The binder covers a patch of a BolA family transcriptional regulator from unclassified Candidatus Gracilibacteria that spans a helical face and the neighboring strands. This surface is rich in arginine and lysine, with an exposed valine and tyrosine offering nonpolar contact. The binder is a helical minibinder of 94 residues. Every structure here is predicted, and every binding outcome is computed from those models rather than measured.

Target sequence: MNNLYIEVEKRLRNVFGENVNIDFHDEKGDGKHFYLYIVSDIFEGKSRVERSKVVYSLLDDLLKTDYIHALRLKLKTNSEIIN

Starting binder: MSPDEILDKILENLGIPIDRREKEEIKRRVKSGEFSDEELEEIFEVIFDMVKEMRKHGVKVSPEALRFLKDLAREGGSERLRRFVRRVLREAAQ

The predicted pose of the binder on its target:
Amino acid sequence: MNNLYIEVEKRLRNVFGENVNIDFHDEKGDGKHFYLYIVSDIFEGKSRVERSKVVYSLLDDLLKTDYIHALRLKLKTNSEIIN
Amino acid sequence: MSPDEILDKILENLGIPIDRREKEEIKRRVKSGEFSDEELEEIFEVIFDMVKEMRKHGVKVSPEALRFLKDLAREGGSERLRRFVRRVLREAAQ
Repeated sequence: MNNLYIEVEKRLRNVFGENVNIDFHDEKGDGKHFYLYIVSDIFEGKSRVERSKVVYSLLDDLLKTDYIHALRLKLKTNSEIIN
Repeated sequence: MSPDEILDKILENLGIPIDRREKEEIKRRVKSGEFSDEELEEIFEVIFDMVKEMRKHGVKVSPEALRFLKDLAREGGSERLRRFVRRVLREAAQ
């Protein structure tokens, strides 16, 4: 993938909004193990599994073609992080 | 560490290696009887559902997370919990 970050950011902002709080980075520096942290009120009323389903569905082709080999998710609402 | 915090830590680390210190702390809290069988089963039911969702998208449980679950299936908590963790492992292996 020529620029995985641009494509992932584009997809996420299309769903979660231009101003969403997102941290997507290569956690090990190996181009394979990624961390994705999203803070969005779209997750309100959704279980942990339901939140992950939204993200996995958005990135399904990237996961299945191994452009993203491993992905650690942290998916929170604004109320969950105010402490 | 609350049940929700344990769940969050496990879920965050299903896809990549977790810190060895965090892994040992979670194992210790599960073994200590700090949480009821019902609380732990609720945690592991969510983990089971997550593993099913991961499989739908070709996302594999990390080798490190598999080893952690195998340790719990062998020596963690009550036999009731260990049977449920083995169910999670079978789903993760498919």

Each mutant carries one substitution and is compared with the parent, the best design up to that point.

## Mutant 1: Met54 to Glu

Binder methionine 54, which rests against target Tyr56 from helix 3, changes to glutamate. The predicted effect is negative, and the parent stays. Glu54 still touches Tyr56 and adds a hydrogen bond to it, while binder Ile16 loses target His33. The new bond probably does not repay the cost of placing a charge where a nonpolar side chain fits.

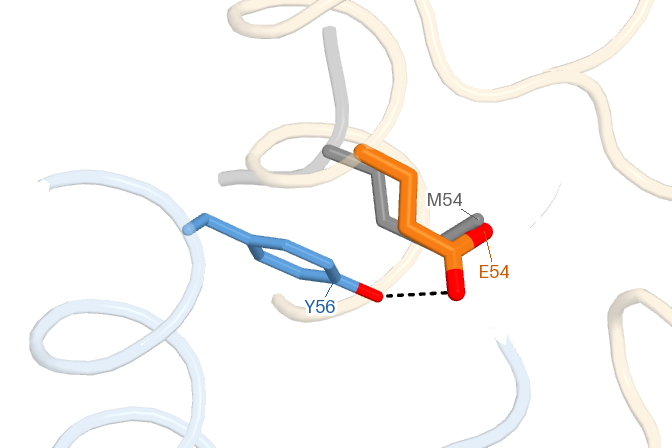
Methionine 54 (gray) to glutamate (orange), with target Tyr56 in blue. Each close-up shows one of several predicted models, with close polar atoms joined by dashes; the discussion ignores those that don't recur across predictions.

## Mutant 2: Met50 to Phe

In helix 3, binder methionine 50 lies against target Val49 and Ser52 and becomes phenylalanine. This is predicted to diminish binding and is not kept. Phe50 meets the same residues, but binder Lys56 loses its backbone hydrogen bond to target Lys64. The rigid ring may shift how the helix sits.

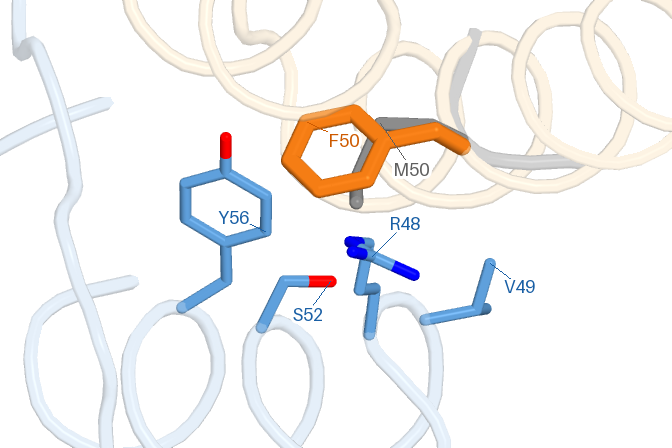
Methionine 50 to phenylalanine, with target Arg48, Val49, Ser52 and Tyr56.

## Mutant 3: Glu12 to Lys

Binder glutamate 12, in helix 1, forms a salt bridge with target Arg72 and touches Lys74. Changing it to lysine has a negative predicted effect, so glutamate stays. Lys12 sits close to Arg72, and binder Leu7 loses contact with target Arg48. Exchanging attraction for repulsion between like charges is the likely cause.

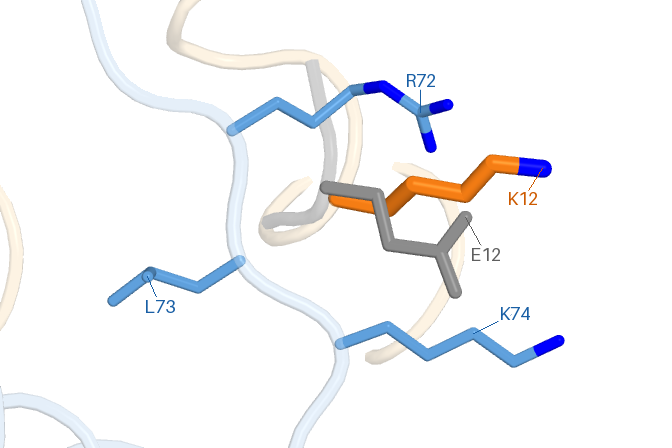
Glutamate 12 to lysine, with target Arg72, Leu73 and Lys74.

## Mutant 4: Ile16 to Leu

Isoleucine 16, in a binder loop touching target His33, Ala70 and Arg72, changes to leucine. Predicted binding is about the same, and the parent is retained. Leu16 keeps His33 and Arg72 but not Ala70, suggesting that this site tolerates some variation in nonpolar shape.

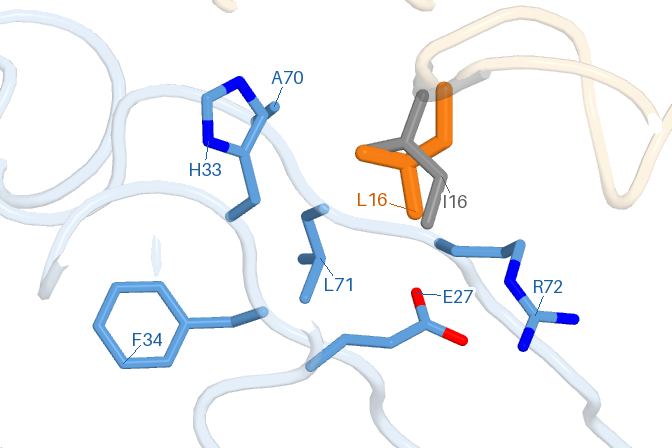
Isoleucine 16 to leucine, with target residues including His33, Ala70 and Arg72.

## Mutant 5: Leu11 to Thr

Binder leucine 11 leans on target Arg48 from helix 1 and becomes threonine. The predicted effect is neutral, so leucine stays. Thr11 only grazes Arg48, but binder Met50 now reaches that arginine, which may make up for the shorter side chain.

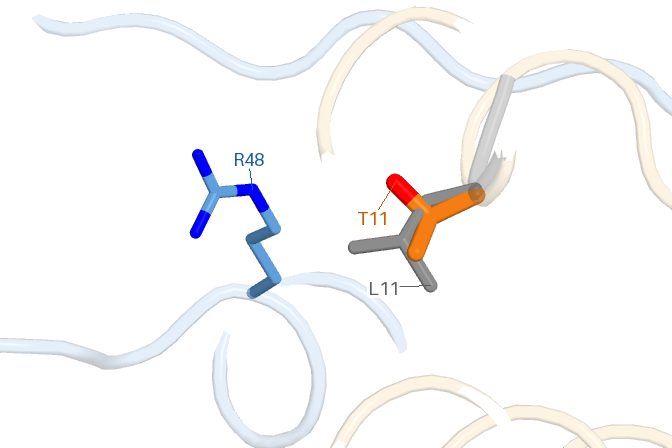
Leucine 11 to threonine, beside target Arg48.

## Mutant 6: Pro3 to Ala

Proline 3, near the start of binder helix 1, has no lasting contact with the target. Its change to alanine is predicted to boost binding, and this mutant becomes the parent. Ala3 does not engage the target either, so contacts do not explain the gain. Alanine might favor a better geometry in the helix that carries binder Asp4 and Asp8.

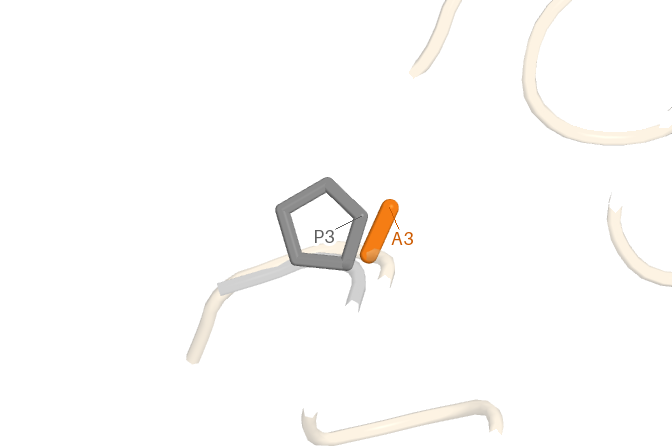
Proline 3 to alanine, with no target residue close enough to draw.

## Mutant 7: Glu53 to Arg

Binder glutamate 53, in helix 3, lies against target Lys53 and changes to arginine. The predicted effect is strongly negative, and the parent stands. The mutant cannot be placed reliably on the target, so its contacts are unknown. A longer, positive side chain next to the lysine could cause both repulsion and crowding.

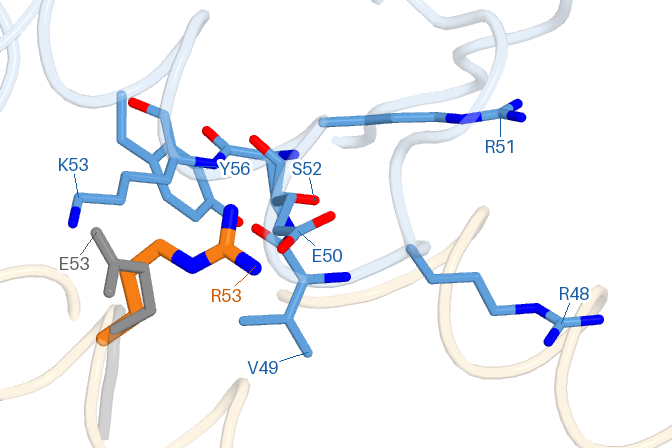
Glutamate 53 to arginine, laid onto the parent's pose, with target residues including Val49, Lys53 and Tyr56.

## Mutant 8: Glu53 to Ser

The same binder glutamate 53, alongside target Lys53, now becomes serine. This is predicted to diminish binding sharply and is discarded. Again the model settles on no trustworthy arrangement of the complex. Serine is small and uncharged, which suggests that losing glutamate's charge or reach is costly even without repulsion or crowding.

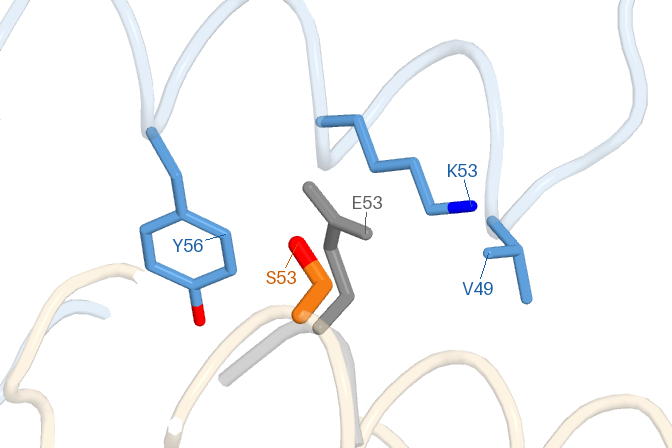
Glutamate 53 to serine, with target Val49, Lys53 and Tyr56.

## Mutant 9: Asp8 to Ser

Binder aspartate 8, which forms salt bridges from helix 1 to target Arg48 and Lys76, changes to serine. The predicted effect is negative, and aspartate stays. Ser8 touches Arg48, but the salt bridges are gone and binder Leu7 also loses that arginine. The carboxylate probably helps hold helix 1 on this basic patch.

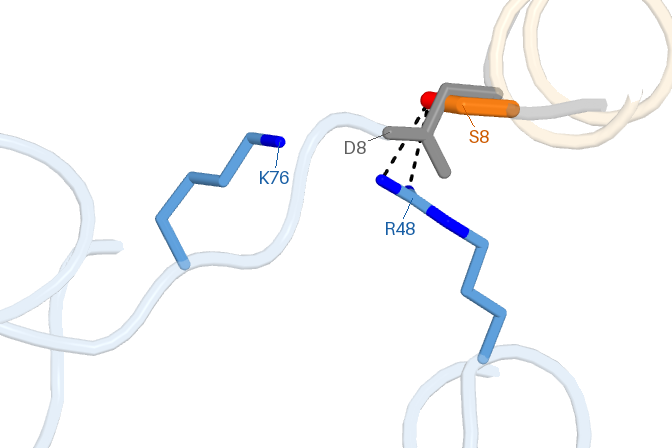
Aspartate 8 to serine, with target Arg48 and Lys76.

## Mutant 10: Val85 to Ala

Valine 85, in binder helix 5, makes no consistent target contact and becomes alanine. The predicted effect is positive, and Ala85 joins Ala3 in the parent. The alanine remains off the interface, while binder Glu53 gains contact with target Val49. A small adjustment among the binder's helices is a possible explanation.

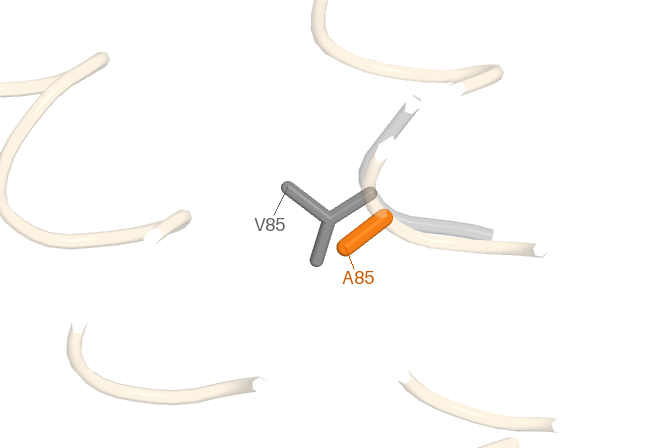
Valine 85 to alanine, with no target residue in drawing range.

## Mutant 11: Glu53 to Gly

Binder glutamate 53, now touching target Val49 as well as Lys53, changes to glycine. The substitution is predicted to diminish binding greatly and is dropped. Gly53 only brushes target Lys53 and Tyr56, although binder Asp49 gains contact with Val49. Glycine may weaken the helix, but the loss shared by all three replacements is an acidic side chain beside the lysine.

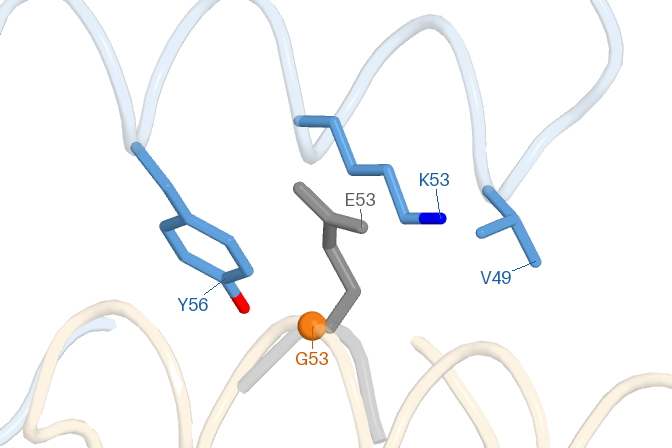
Glutamate 53 to glycine, with target Val49, Lys53 and Tyr56.

## Mutant 12: Asp49 to Glu

In helix 3, binder aspartate 49 makes glancing contact with target Val49 and is lengthened to glutamate. Predicted binding is essentially unchanged, so the parent stays. Glu49 is just as peripheral, and binder Glu53 loses its contact with Val49, which therefore seems to matter little.

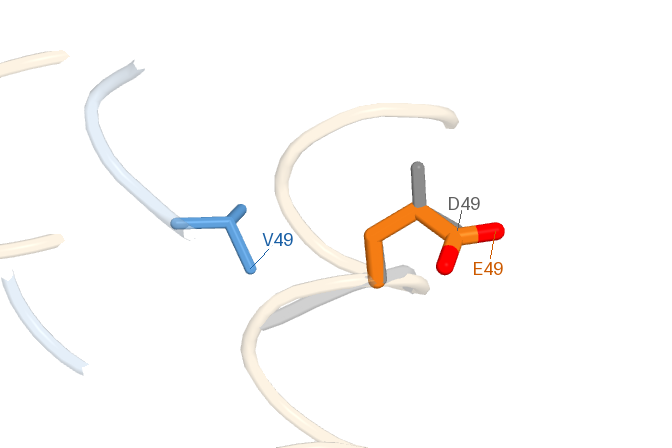
Aspartate 49 to glutamate, beside target Val49.

## Mutant 13: His57 to Phe

Binder histidine 57, in helix 3, sits against target Tyr56 and Ser57 and hydrogen bonds to Asp60. With phenylalanine in its place the predicted effect is negative, and histidine is retained. Phe57 touches all of those residues but cannot form the hydrogen bond. The ring seems to preserve the fit while giving up a useful polar interaction.

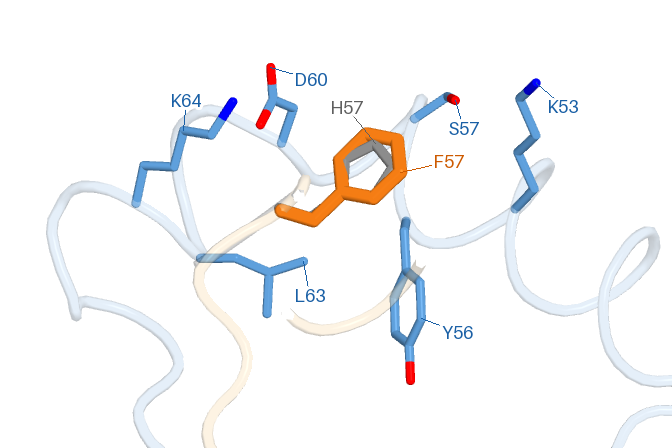
Histidine 57 to phenylalanine, with target residues including Tyr56, Ser57 and Asp60.

## Mutant 14: His57 to Val

Binder histidine 57, with the same contacts to target Tyr56, Ser57 and Asp60, changes to valine. The predicted effect is strongly negative, and the parent stays. Val57 touches target Tyr56 and Leu63, leaving Ser57 and Asp60. Elsewhere in the binder, Asp49 gains target Val49 as Glu53 loses it, Ile16 leaves target His33, and Lys56 loses its backbone hydrogen bond to target Lys64. Lacking both the ring and its polar atoms likely costs more than lacking the polar atoms alone.

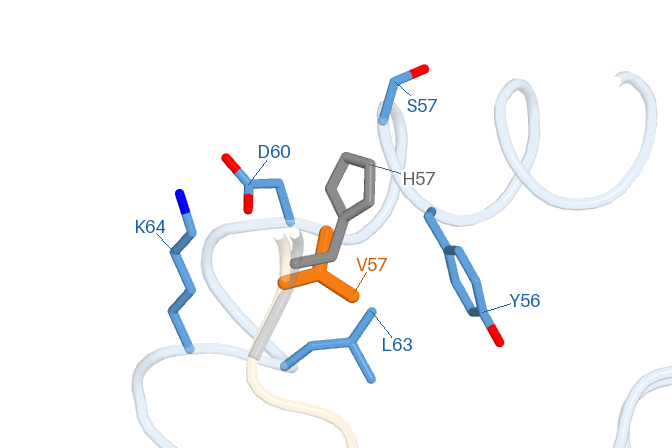
Histidine 57 to valine, with target Tyr56, Ser57, Asp60, Leu63 and Lys64.

## Mutant 15: Met54 to Leu

Binder methionine 54, against target Tyr56, becomes leucine. This is predicted to diminish binding by a wide margin and is not kept. Leu54 still meets Tyr56, but binder Val59 loses that tyrosine and binder Glu53 loses target Val49. Binder Asp8 and Asp49 gain packing with target Arg48 and Val49, respectively, and binder His57 adds a hydrogen bond to the Tyr56 backbone. These mixed changes do not explain the size of the drop. Together with the glutamate result, it suggests a need for a side chain that is both nonpolar and flexible.

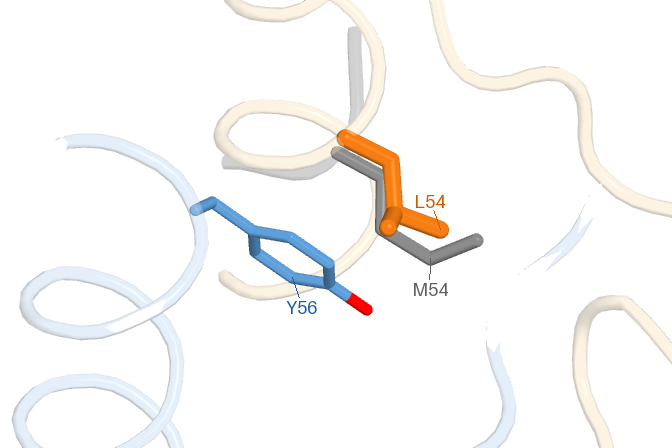
Methionine 54 to leucine, beside target Tyr56.

## Mutant 16: Phe84 to Ile

Phenylalanine 84, in binder helix 5 and without a regular partner on the target, changes to isoleucine. This is predicted to boost binding, so the parent now carries Ala3, Ile84 and Ala85. Ile84 also stays clear of the target, and binder Glu53 loses target Val49. The contacts leave the gain unexplained, though repacking within the binder is plausible.

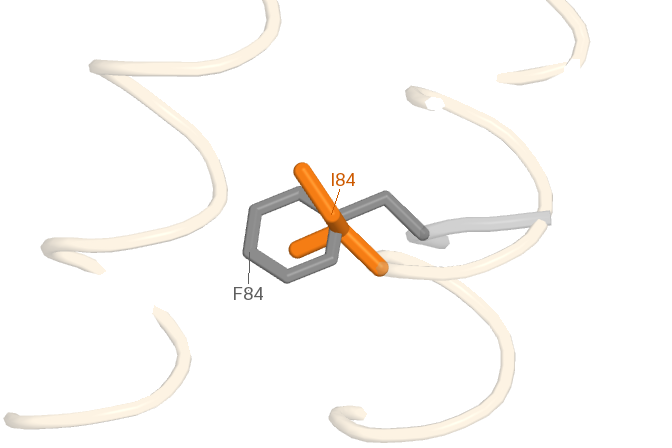
Phenylalanine 84 to isoleucine, with no target residue near enough to show.

## Mutant 17: Lys31 to Leu

Lysine 31, in binder helix 2, has no lasting target contact and becomes leucine. The predicted effect is negative, and lysine stays. Leu31 makes no new contact, so the interface offers no explanation. The lysine may help the binder's own fold.

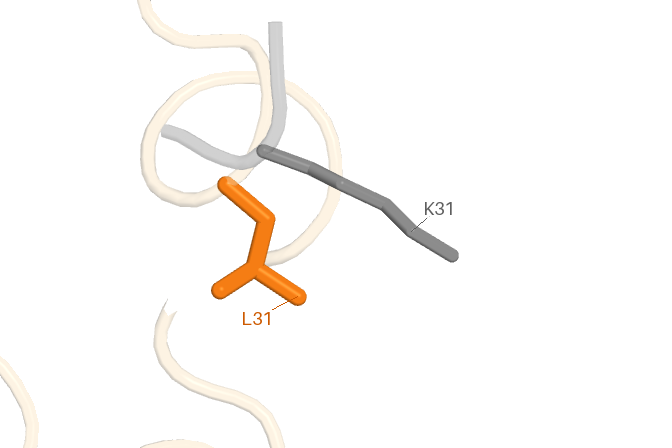
Lysine 31 to leucine, with no target residue close enough to draw.

## Mutant 18: Pro63 to Arg

Proline 63, in binder helix 4 and off the interface, changes to arginine. The predicted effect is neutral, and the parent is unchanged. Arg63 finds no stable partner on the target, which is probably why the added positive charge is tolerated.

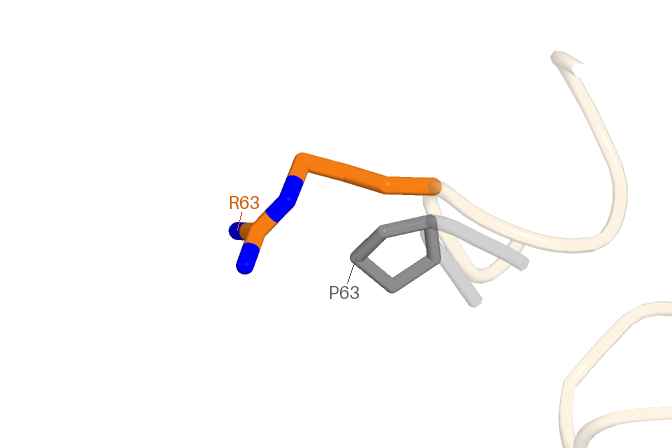
Proline 63 to arginine, with no target residue in drawing range.

## Mutant 19: Met50 to Leu

Binder methionine 50, in contact with target Val49 and Ser52, becomes leucine. The substitution is predicted to diminish binding and is set aside. Leu50 only skims target Val49, Ser52 and Tyr56. Since phenylalanine also falls short here, methionine's long, unbranched chain probably follows this surface better than a branch or a ring.

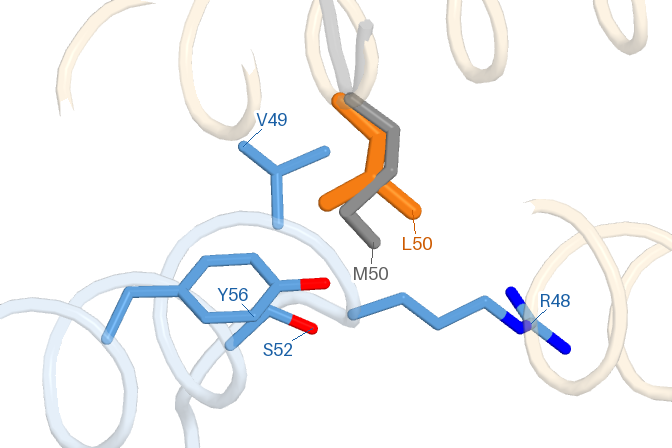
Methionine 50 to leucine, with target Arg48, Val49, Ser52 and Tyr56.

## The resulting design

The best design is mutant 16, which combines proline 3 to alanine, phenylalanine 84 to isoleucine and valine 85 to alanine. Its predicted binding is far better than that of the starting binder, and its interface is modelled with confidence.

Final binder: MSADEILDKILENLGIPIDRREKEEIKRRVKSGEFSDEELEEIFEVIFDMVKEMRKHGVKVSPEALRFLKDLAREGGSERLRRIARRVLREAAQ

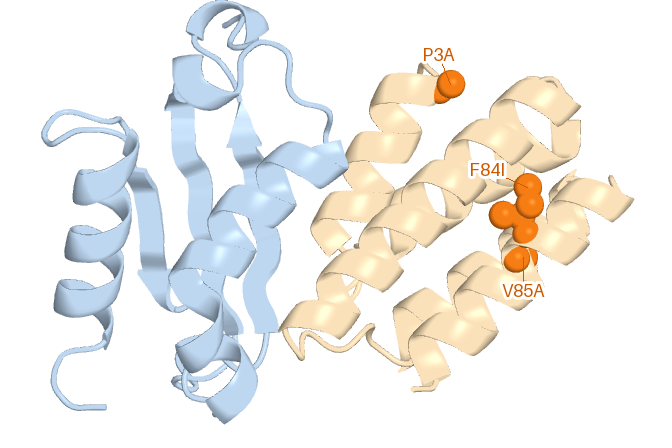
The final complex, with the target in pale blue, the binder in pale orange and the substituted side chains Ala3, Ile84 and Ala85 as orange spheres.

## What the target wants

The predictions favor acidic binder residues facing the target's basic ones. Binder Asp4 and Asp8 pair with target Arg48, Asp8 also reaches Lys76, and binder Glu53 lies beside target Lys53, where every replacement tried brings a large predicted loss. Glutamate is also favored over lysine at binder position 12, although in the final model the polar contact to target Arg72 is a hydrogen bond from binder Asn13.

On the target's helical face, the predictions favor flexible methionines at binder positions 50 and 54, covering target Val49, Ser52 and Tyr56. Binder position 57 does best with histidine, whose ring can both rest on Tyr56 and hydrogen bond to target Asp60. Binder positions 11, 16 and 49 tolerate the substitutions tried.

The changes to avoid are positive charge near target Lys53 or Arg72, removal of the acids at binder positions 8 and 53, and replacement of the methionines or the histidine, even by residues as similar as leucine or phenylalanine. All three predicted gains arise away from direct contact, so the predictions favor preserving this interface while varying the helices that support it, though the loss at binder position 31 shows that such changes can also carry a cost.